Side-chain edits in a nanobody against a DUF1287 protein

The target was a bacterial DUF1287 domain-containing protein, with this sequence: MKIKFILFFAFFTYFYSLQAQENKLSFAALELTKNKVTYDPSYFSIPYPKGDVPKGKGVCTDVIIRAYRKLGIDLQQEVHEDMKANFSLYPKIWGLKRTDTNIDHRRVPNLMTFFKRKGTVKKITLNPNNYLPGDIVCWSLEGGLTHIGIVSSKKSPTNNKRYLIVHNIGLGQVLEDCLFNFKIIGHYRYMTNIGIMTK

The starting nanobody, numbered sequentially rather than by an antibody scheme, was: QVQLQESGGGVVGPGGSLRLACAFSGRISGLKTAAWFRQTPGEERDFVAAILTRYGSTSYGDFVEGRFTITRDNAKNTVNLQMNFLKPEDTADYYCAASENFTAREKYDYWGQGTQVTVSS

Predicted complex (target, then binder):
């Protein structure tokens, strides 16, 4: 009796610990929704590494970059280094011949290539159960534009099987029920446990 | 050259509902964002809700707490605000706004003249 209680308690605490770690990116993303950000697609010259666009400004990719920065992961640097070493594997949409630390990490197609190369590619389905907190989702918008967001740990108030998205599609960093509002073209998971390595 | 006209304001008891409408006319094809704001006398305008014209994405002020819904009818060139579970603190002039830029809470280019909502205690 007492030995079974001890084993059950140890298993429960282990399981609880694992669940807490799963939501670090989701938690970081939810914190971003407290900041007022104006959508601004302007080109900015920013420091390298650890550069950011002006505070209070950003586009959809800056949600991802800033969420990972809260975890101690510098996507500006990580994308730049991978793209510098593997330039031919990255999209050639913009006709560029070399990397640009100001913007490479801020382009959805480059992030998709990076996550495919360095992260885990997850299935694209119509089943909301396949999209879990901390996942990264990419969409195709009308007019050939691309978009990106983070699956949060908050459930939809109208469908408890679907999580809300943190993204900036033009109205700032918002929490919105939009997972299936556009065609999904990418689904990724990347370094969800790196936040343990604080600097 | 963009004109906005609000309608649907009135007096309602606490817990009641109202539906505001904003009609757009003129050179409206370049508009990217539409919104509702509210203002009580002597105070700054307060953000209520915004909707993107192209993607339909929405954003709400914190005080809305799920009680209001912004929608757009592109066929009628209207933006509507369904307000439910109204409280006395929702009493204000409600203004429709629009912008040719992506914006949620600030720097709207065009404004309507407002419609009064009164929630009597």
């Amino acid at each position: 009796m007492k030995i079974k209680f001890i084993l059950f308690f140890a298993f429960f605490t282990y399981f609880y610990s694992l669940q807490a770690q799963e939501n670090k990116l989701s938690f970081a993303a939810l914190e971003l929704t407290k900041n007022k950000v104006t959508y601004d697609p302007s080109y900015f010259s920013i420091p390298y590494p650890k550069g950011d666009v002006p505070k209070g400004k950003g586009v959809c990719t800056d949600v991802i970059i800033r969420a990972y920065r809260k975890l101690g992961i510098d996507l500006q640097q990580e994308v730049h280094e991978d793209m510098k070493a593997n330039f031919s594997l990255y999209p050639k949409i913009w006709g560029l011949k070399r990397t640009d630390t100001n913007i490479d990490h801020r382009r959805v197609p480059n992030l998709m290539t990076f996550f495919k190369r360095k992260g885990t590619v997850k299935k694209i389905t119509l089943n909301p159960n396949n999209y879990l907190p901390g996942d990264i989702v990419c969409w195709s918008l009308e007019g050939g534009l691309t978009h990106i967001g983070i699956v949060s740990s908050k459930k939809s108030p109208t469908n408890n099987k679907r999580y809300l998205i943190v993204h900036n599609i033009g109205l700032g960093q918002v929490l919105e029920d939009c997972l299936f509002n556009f065609k999904i073209i990418g689904h990724y998971r990347y370094m969800t446990n790196i936040g343990i390595m604080t600097k | 050259q963009v004109q906005l006209q609000e309608s649907g304001g009135g007096v309602v008891g606490p817990g009641g509902s109202l539906r505001l409408a904003c009609a757009f006319s003129g050179r409206i094809s370049g508009l990217k964002t539409a919104a509702w704001f509210r203002q009580t006398p002597g105070e700054e305008r307060d953000f209520v809700a915004a909707i993107l014209t192209r993607y339909g994405s929405t954003s709400y002020g914190d005080f809305v707490e799920g009680r209001f819904t912004i929608t757009r009818d592109n066929a009628k060139n209207t933006v509507n605000l369904q307000m439910n579970f109204l409280k006395p603190e929702d009493t204000a002039d409600y203004y429709c706004a629009a912008s040719e830029n992506f914006t949620a809470r600030e720097k709207y280019d065009y404004w309507g003249q407002g419609t009064q909502v009164t929630v009597s205690s």

All structures and binding outcomes described here were computed, not measured.

The first mutant carried Ala50Leu, in the binder's CDR2 loop, and it was a far poorer predicted binder than the starting design, our initial reference. Ala50 had only grazed the target's Leu171. With leucine there, the calculation could not place the nanobody reliably. A longer hydrophobic side chain can fill a gap, but here there may have been no gap to fill.

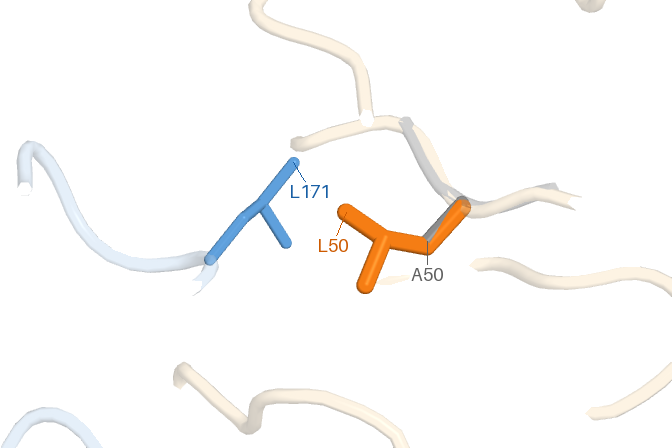
Ala50Leu, overlaid on the reference pose beside target Leu171, with the old side chain in gray, the new one in orange and the target's residues in blue. In every panel, a dashed line is a polar contact in that particular model; only those that persist from model to model count as bonds in the text.

The next mutant combined Ala50Arg and Tyr55Ser, both in CDR2. Predicted affinity fell steeply. Tyr55 had rested against a hydrophobic patch formed by the target's Leu141, Ile169 and Phe182. Serine removed that ring, while arginine brought bulk and charge near target Leu171, and no convincing complex emerged. Either edit, or both, could have been responsible.

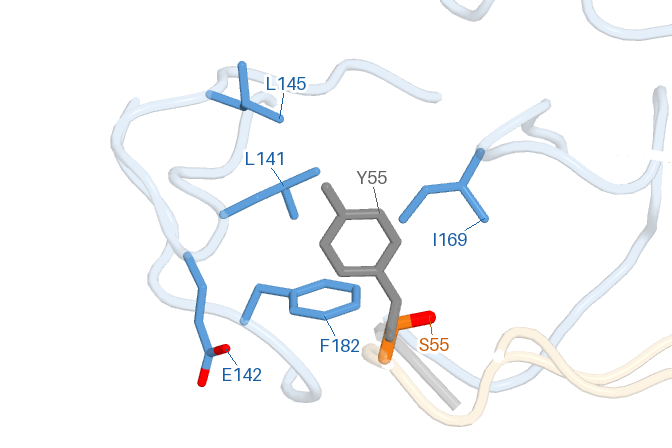
Tyr55Ser, overlaid on the reference pose near target Leu141, Ile169 and Phe182.

Tyr55Gly, made alone, was strongly disfavored by the calculation. Glycine had no side chain to lay against the target's Leu141, Ile169 and Phe182, and the binding mode became uncertain. This suggested that covering the patch mattered, although glycine may also have loosened the loop.

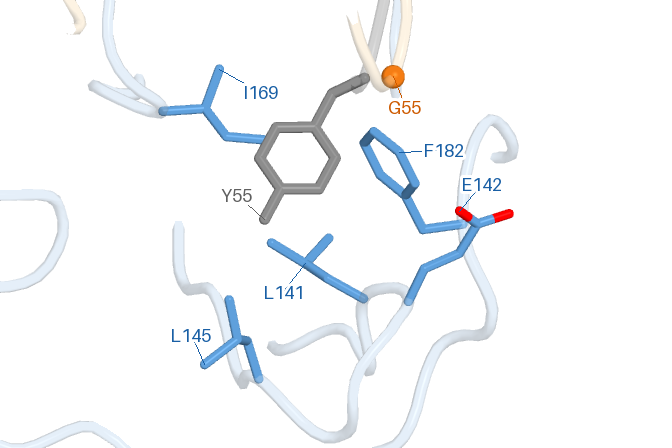
Tyr55Gly on the reference pose, with target Leu141, Ile169 and Phe182.

Over in CDR3, Ala104Phe gave a poorer predicted binder. The alanine's methyl group had sat against target Leu171, whereas the mutant had no dependable placement. Phenylalanine and leucine are usually compatible partners, so the likelier problem was the size of the ring.

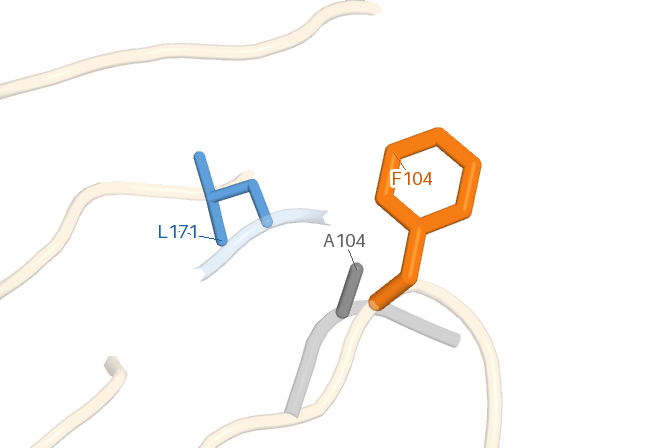
Ala104Phe beside target Leu171.

Back in CDR2, predicted affinity fell with Thr58Glu. Thr58 had made a hydrogen bond to target Glu176 through its backbone, which glutamate could in principle have kept. Yet the mutant could not be positioned with confidence. One plausible reading was that the new negative charge was repelled by that of Glu176.

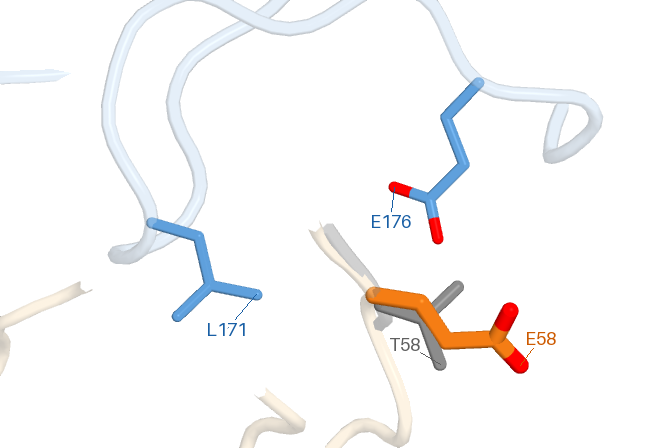
Thr58Glu with target Leu171 and Glu176.

Leu52Arg, in the same loop, was disfavored by the calculation. Leu52 had lain along the target's Ile169, Gly170 and Leu171, and with arginine the complex was no longer well defined. That stretch offered no acidic partner, and a long, charged side chain was probably hard to accommodate there. The starting design was still the reference.

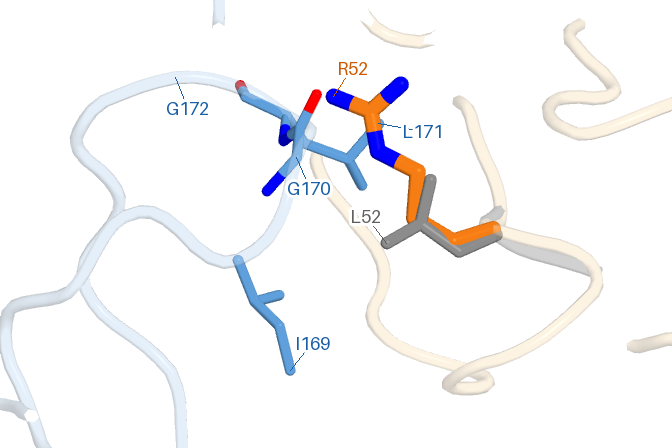
Leu52Arg on the reference pose, along target Ile169, Gly170, Leu171 and Gly172.

The next mutant paired Thr53Ser with Tyr55Phe in CDR2. It was a better predicted binder and became the reference. Neither threonine nor serine at position 53 touched the target consistently. Phe55 kept the tyrosine's contacts with target Leu141, Ile169 and Phe182 and added Glu142, while the binder's Ser59 lost its contact with target Leu171. Dropping the hydroxyl but keeping the ring may have suited this largely nonpolar patch, since burying a hydroxyl without a partner is costly. Because the edits came together, however, neither could be given the credit.

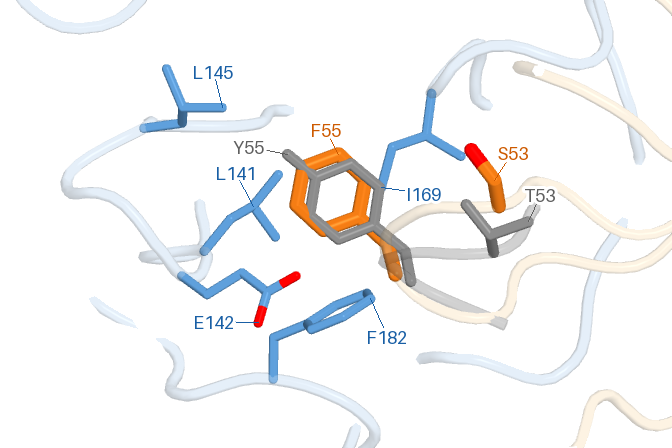
Tyr55Phe and Thr53Ser, with target Leu141, Glu142, Leu145, Ile169 and Phe182.

On this background came Thr103Phe in CDR3, and predicted affinity fell sharply. Thr103 had only brushed the target's Gly170 and Leu171, but replacing it left no reliable bound arrangement. Light contact did not necessarily mean spare room: the ring may have crowded the interface, or the loop may have needed the threonine's hydroxyl.

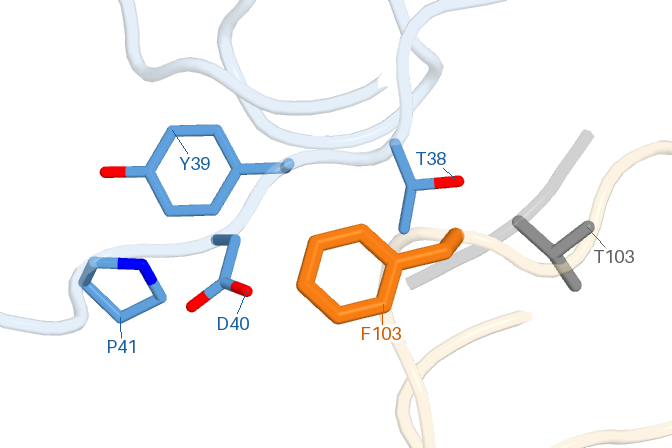
Thr103Phe on the reference pose, near target Thr38, Tyr39, Asp40 and Pro41.

Ser57Lys, in CDR2, made a much poorer predicted binder. Ser57 had formed a hydrogen bond with target Glu176. One might have expected lysine to turn that into a salt bridge, but the calculation found no trustworthy complex. The site seemed to call for a short hydrogen-bonding group, and lysine probably reached too far.

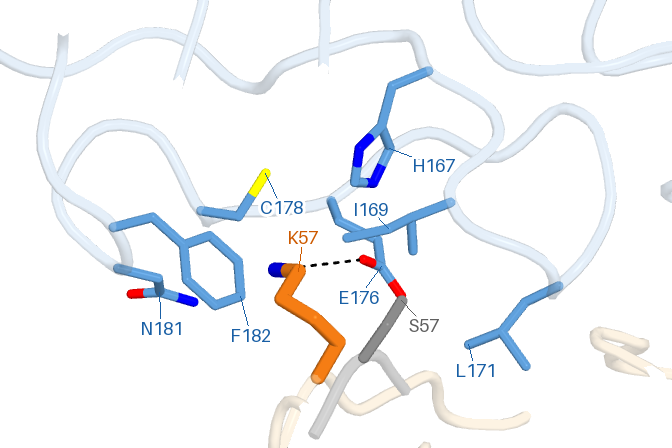
Ser57Lys among target His167, Ile169, Leu171 and Glu176.

Phe55Leu and Ser57Asn were then made together in CDR2, and the calculation heavily disfavored the pair. These edits replaced both the ring on the hydrophobic patch and the hydroxyl bonded to target Glu176. The mutant had no clear binding mode, and this result alone could not divide the blame.

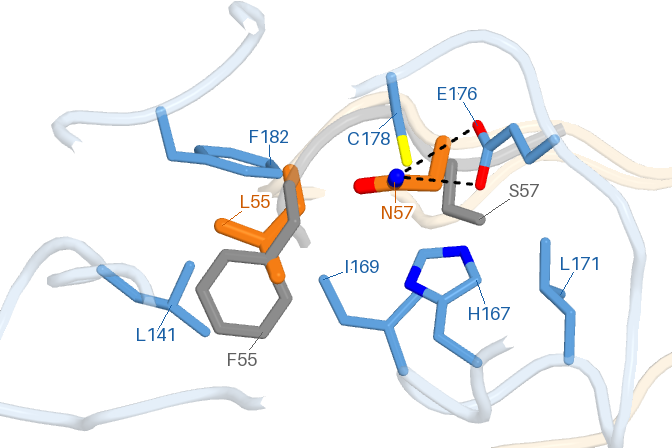
Phe55Leu and Ser57Asn, with target Leu141, Ile169, Glu176 and Phe182.

With Phe55Leu alone, predicted affinity fell below that of the reference, though less severely. Leu55 still met the target's Ile169 and Phe182 but no longer reached Leu141 or Glu142. The binder's Ser59 regained its contact with target Leu171, which did not make up the difference. Being hydrophobic was apparently not enough, as the broad, flat ring covered more of the patch. Comparison with the preceding mutant also implied that Ser57Asn had done harm of its own, at least alongside Leu55.

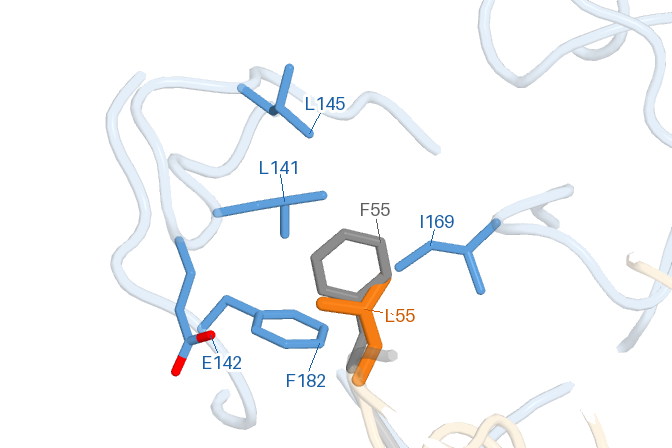
Phe55Leu with target Leu141, Glu142, Leu145, Ile169 and Phe182.

Next came Leu52Ser in CDR2. Predicted affinity rose, and this mutant became the reference. Serine gave up the leucine's contact with target Ile169, stayed against Gly170 and Leu171, and made a hydrogen bond to the backbone of Gly170. The effect spread to the binder's Arg54, which now lay against target Tyr39 and formed hydrogen bonds with that residue and with the backbone of Ile169. A hydrophobic stretch still has polar backbone groups, and the small serine seemed to exploit them while letting its neighbor settle onto the target. That would also explain why the much larger arginine had not helped at position 52.

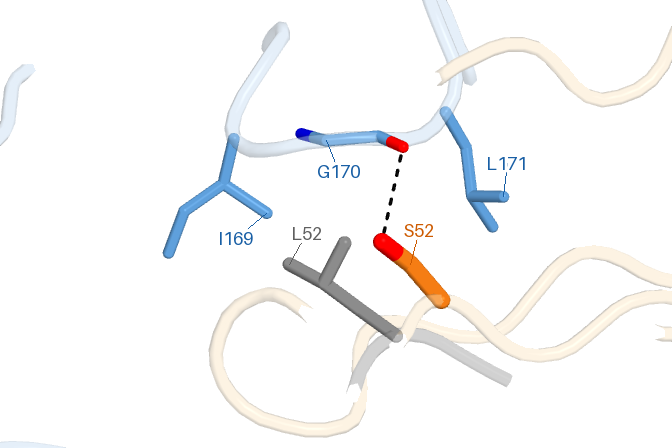
Leu52Ser beside target Ile169, Gly170 and Leu171.

Arg105Gln, in CDR3, was favored by the calculation and was carried forward into the reference. Arg105 had made glancing contact with target Lys36, and Gln105 touched Thr33 and Lys36 just as lightly. Such marginal contacts did not explain the gain. Removing a positive charge near a lysine may have eased some repulsion.

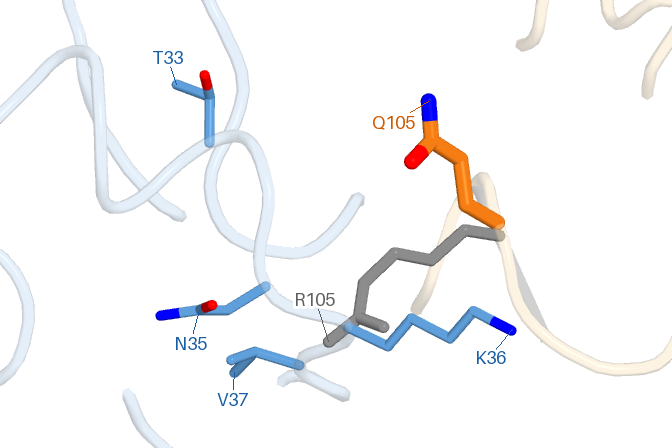
Arg105Gln near target Thr33, Asn35, Lys36 and Val37.

Ser57Lys was then made in this updated reference, and it was again a far poorer predicted binder. By now Ser57 leaned on target Leu171 as well as bonding to Glu176, and lysine left the nanobody without a dependable placement. The intervening edits had apparently made no room for a long side chain here.

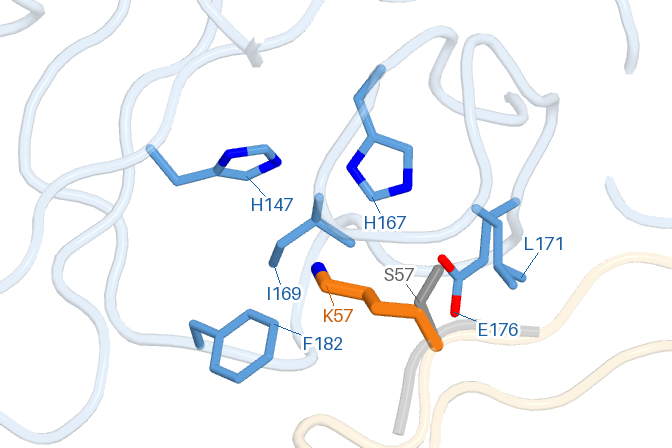
Ser57Lys on the reference pose, among target His147, His167, Leu171 and Glu176.

With Phe55Trp in CDR2, predicted affinity fell a long way. In the reference, Phe55 was nestled among the target's Leu141, Leu145, Ile169 and Phe182, while the tryptophan mutant yielded no convincing complex. Its fused rings were presumably too large, or the wrong shape, for a site that had accepted tyrosine and phenylalanine.

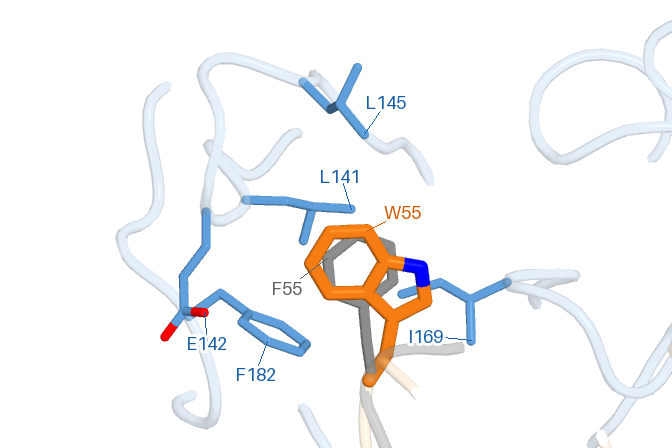
Phe55Trp with target Leu141, Leu145, Ile169 and Phe182.

The best design overall therefore carried Leu52Ser, Thr53Ser, Tyr55Phe and Arg105Gln. It was a far better predicted binder than the starting nanobody, and its interface was modelled with confidence. Its sequence was: QVQLQESGGGVVGPGGSLRLACAFSGRISGLKTAAWFRQTPGEERDFVAAISSRFGSTSYGDFVEGRFTITRDNAKNTVNLQMNFLKPEDTADYYCAASENFTAQEKYDYWGQGTQVTVSS

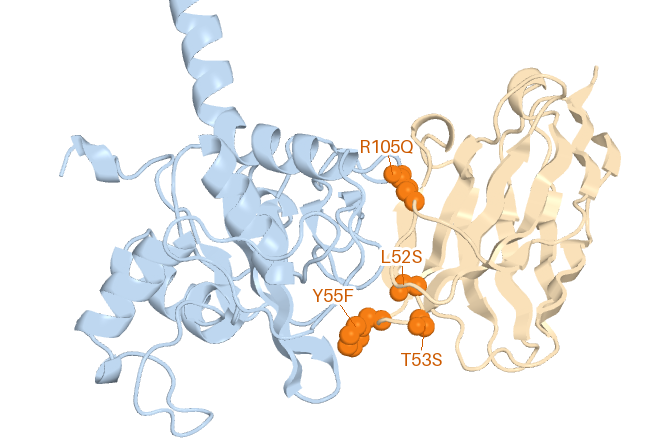
The whole final complex, with the target in pale blue, the binder in pale orange and the side chains that differ from the start as orange spheres.

So what did this target want from a binder? In CDR2, the predictions favored a single aromatic ring at position 55, with phenylalanine covering the target's Leu141, Leu145, Ile169 and Phe182. They favored small hydroxyl side chains on either side, Ser52 bonding to the backbone of target Gly170 and Ser57 to Glu176. In the final model, the binder's Arg54 also engaged target Tyr39 and Ile169, its Thr58 backbone bonded to Glu176, and its Ser59 rested on Val174.

CDR3 relied heavily on backbone hydrogen bonds, from the binder's Phe102 to target Tyr39, from Thr103 to target Val37 and from Ala104 to target Leu171. Phe102 also lay against Tyr39 and Gly170. At the edge of the interface, neutral glutamine was favored over arginine at position 105.

The predictions argued against added bulk at binder positions 50, 103 and 104, against arginine at 52, lysine or probably asparagine at 57 and glutamate at 58, and against removing or enlarging the ring at 55. Overall, they favored one well-fitted ring on the hydrophobic patch and small side chains around the target's Gly170 and Leu171.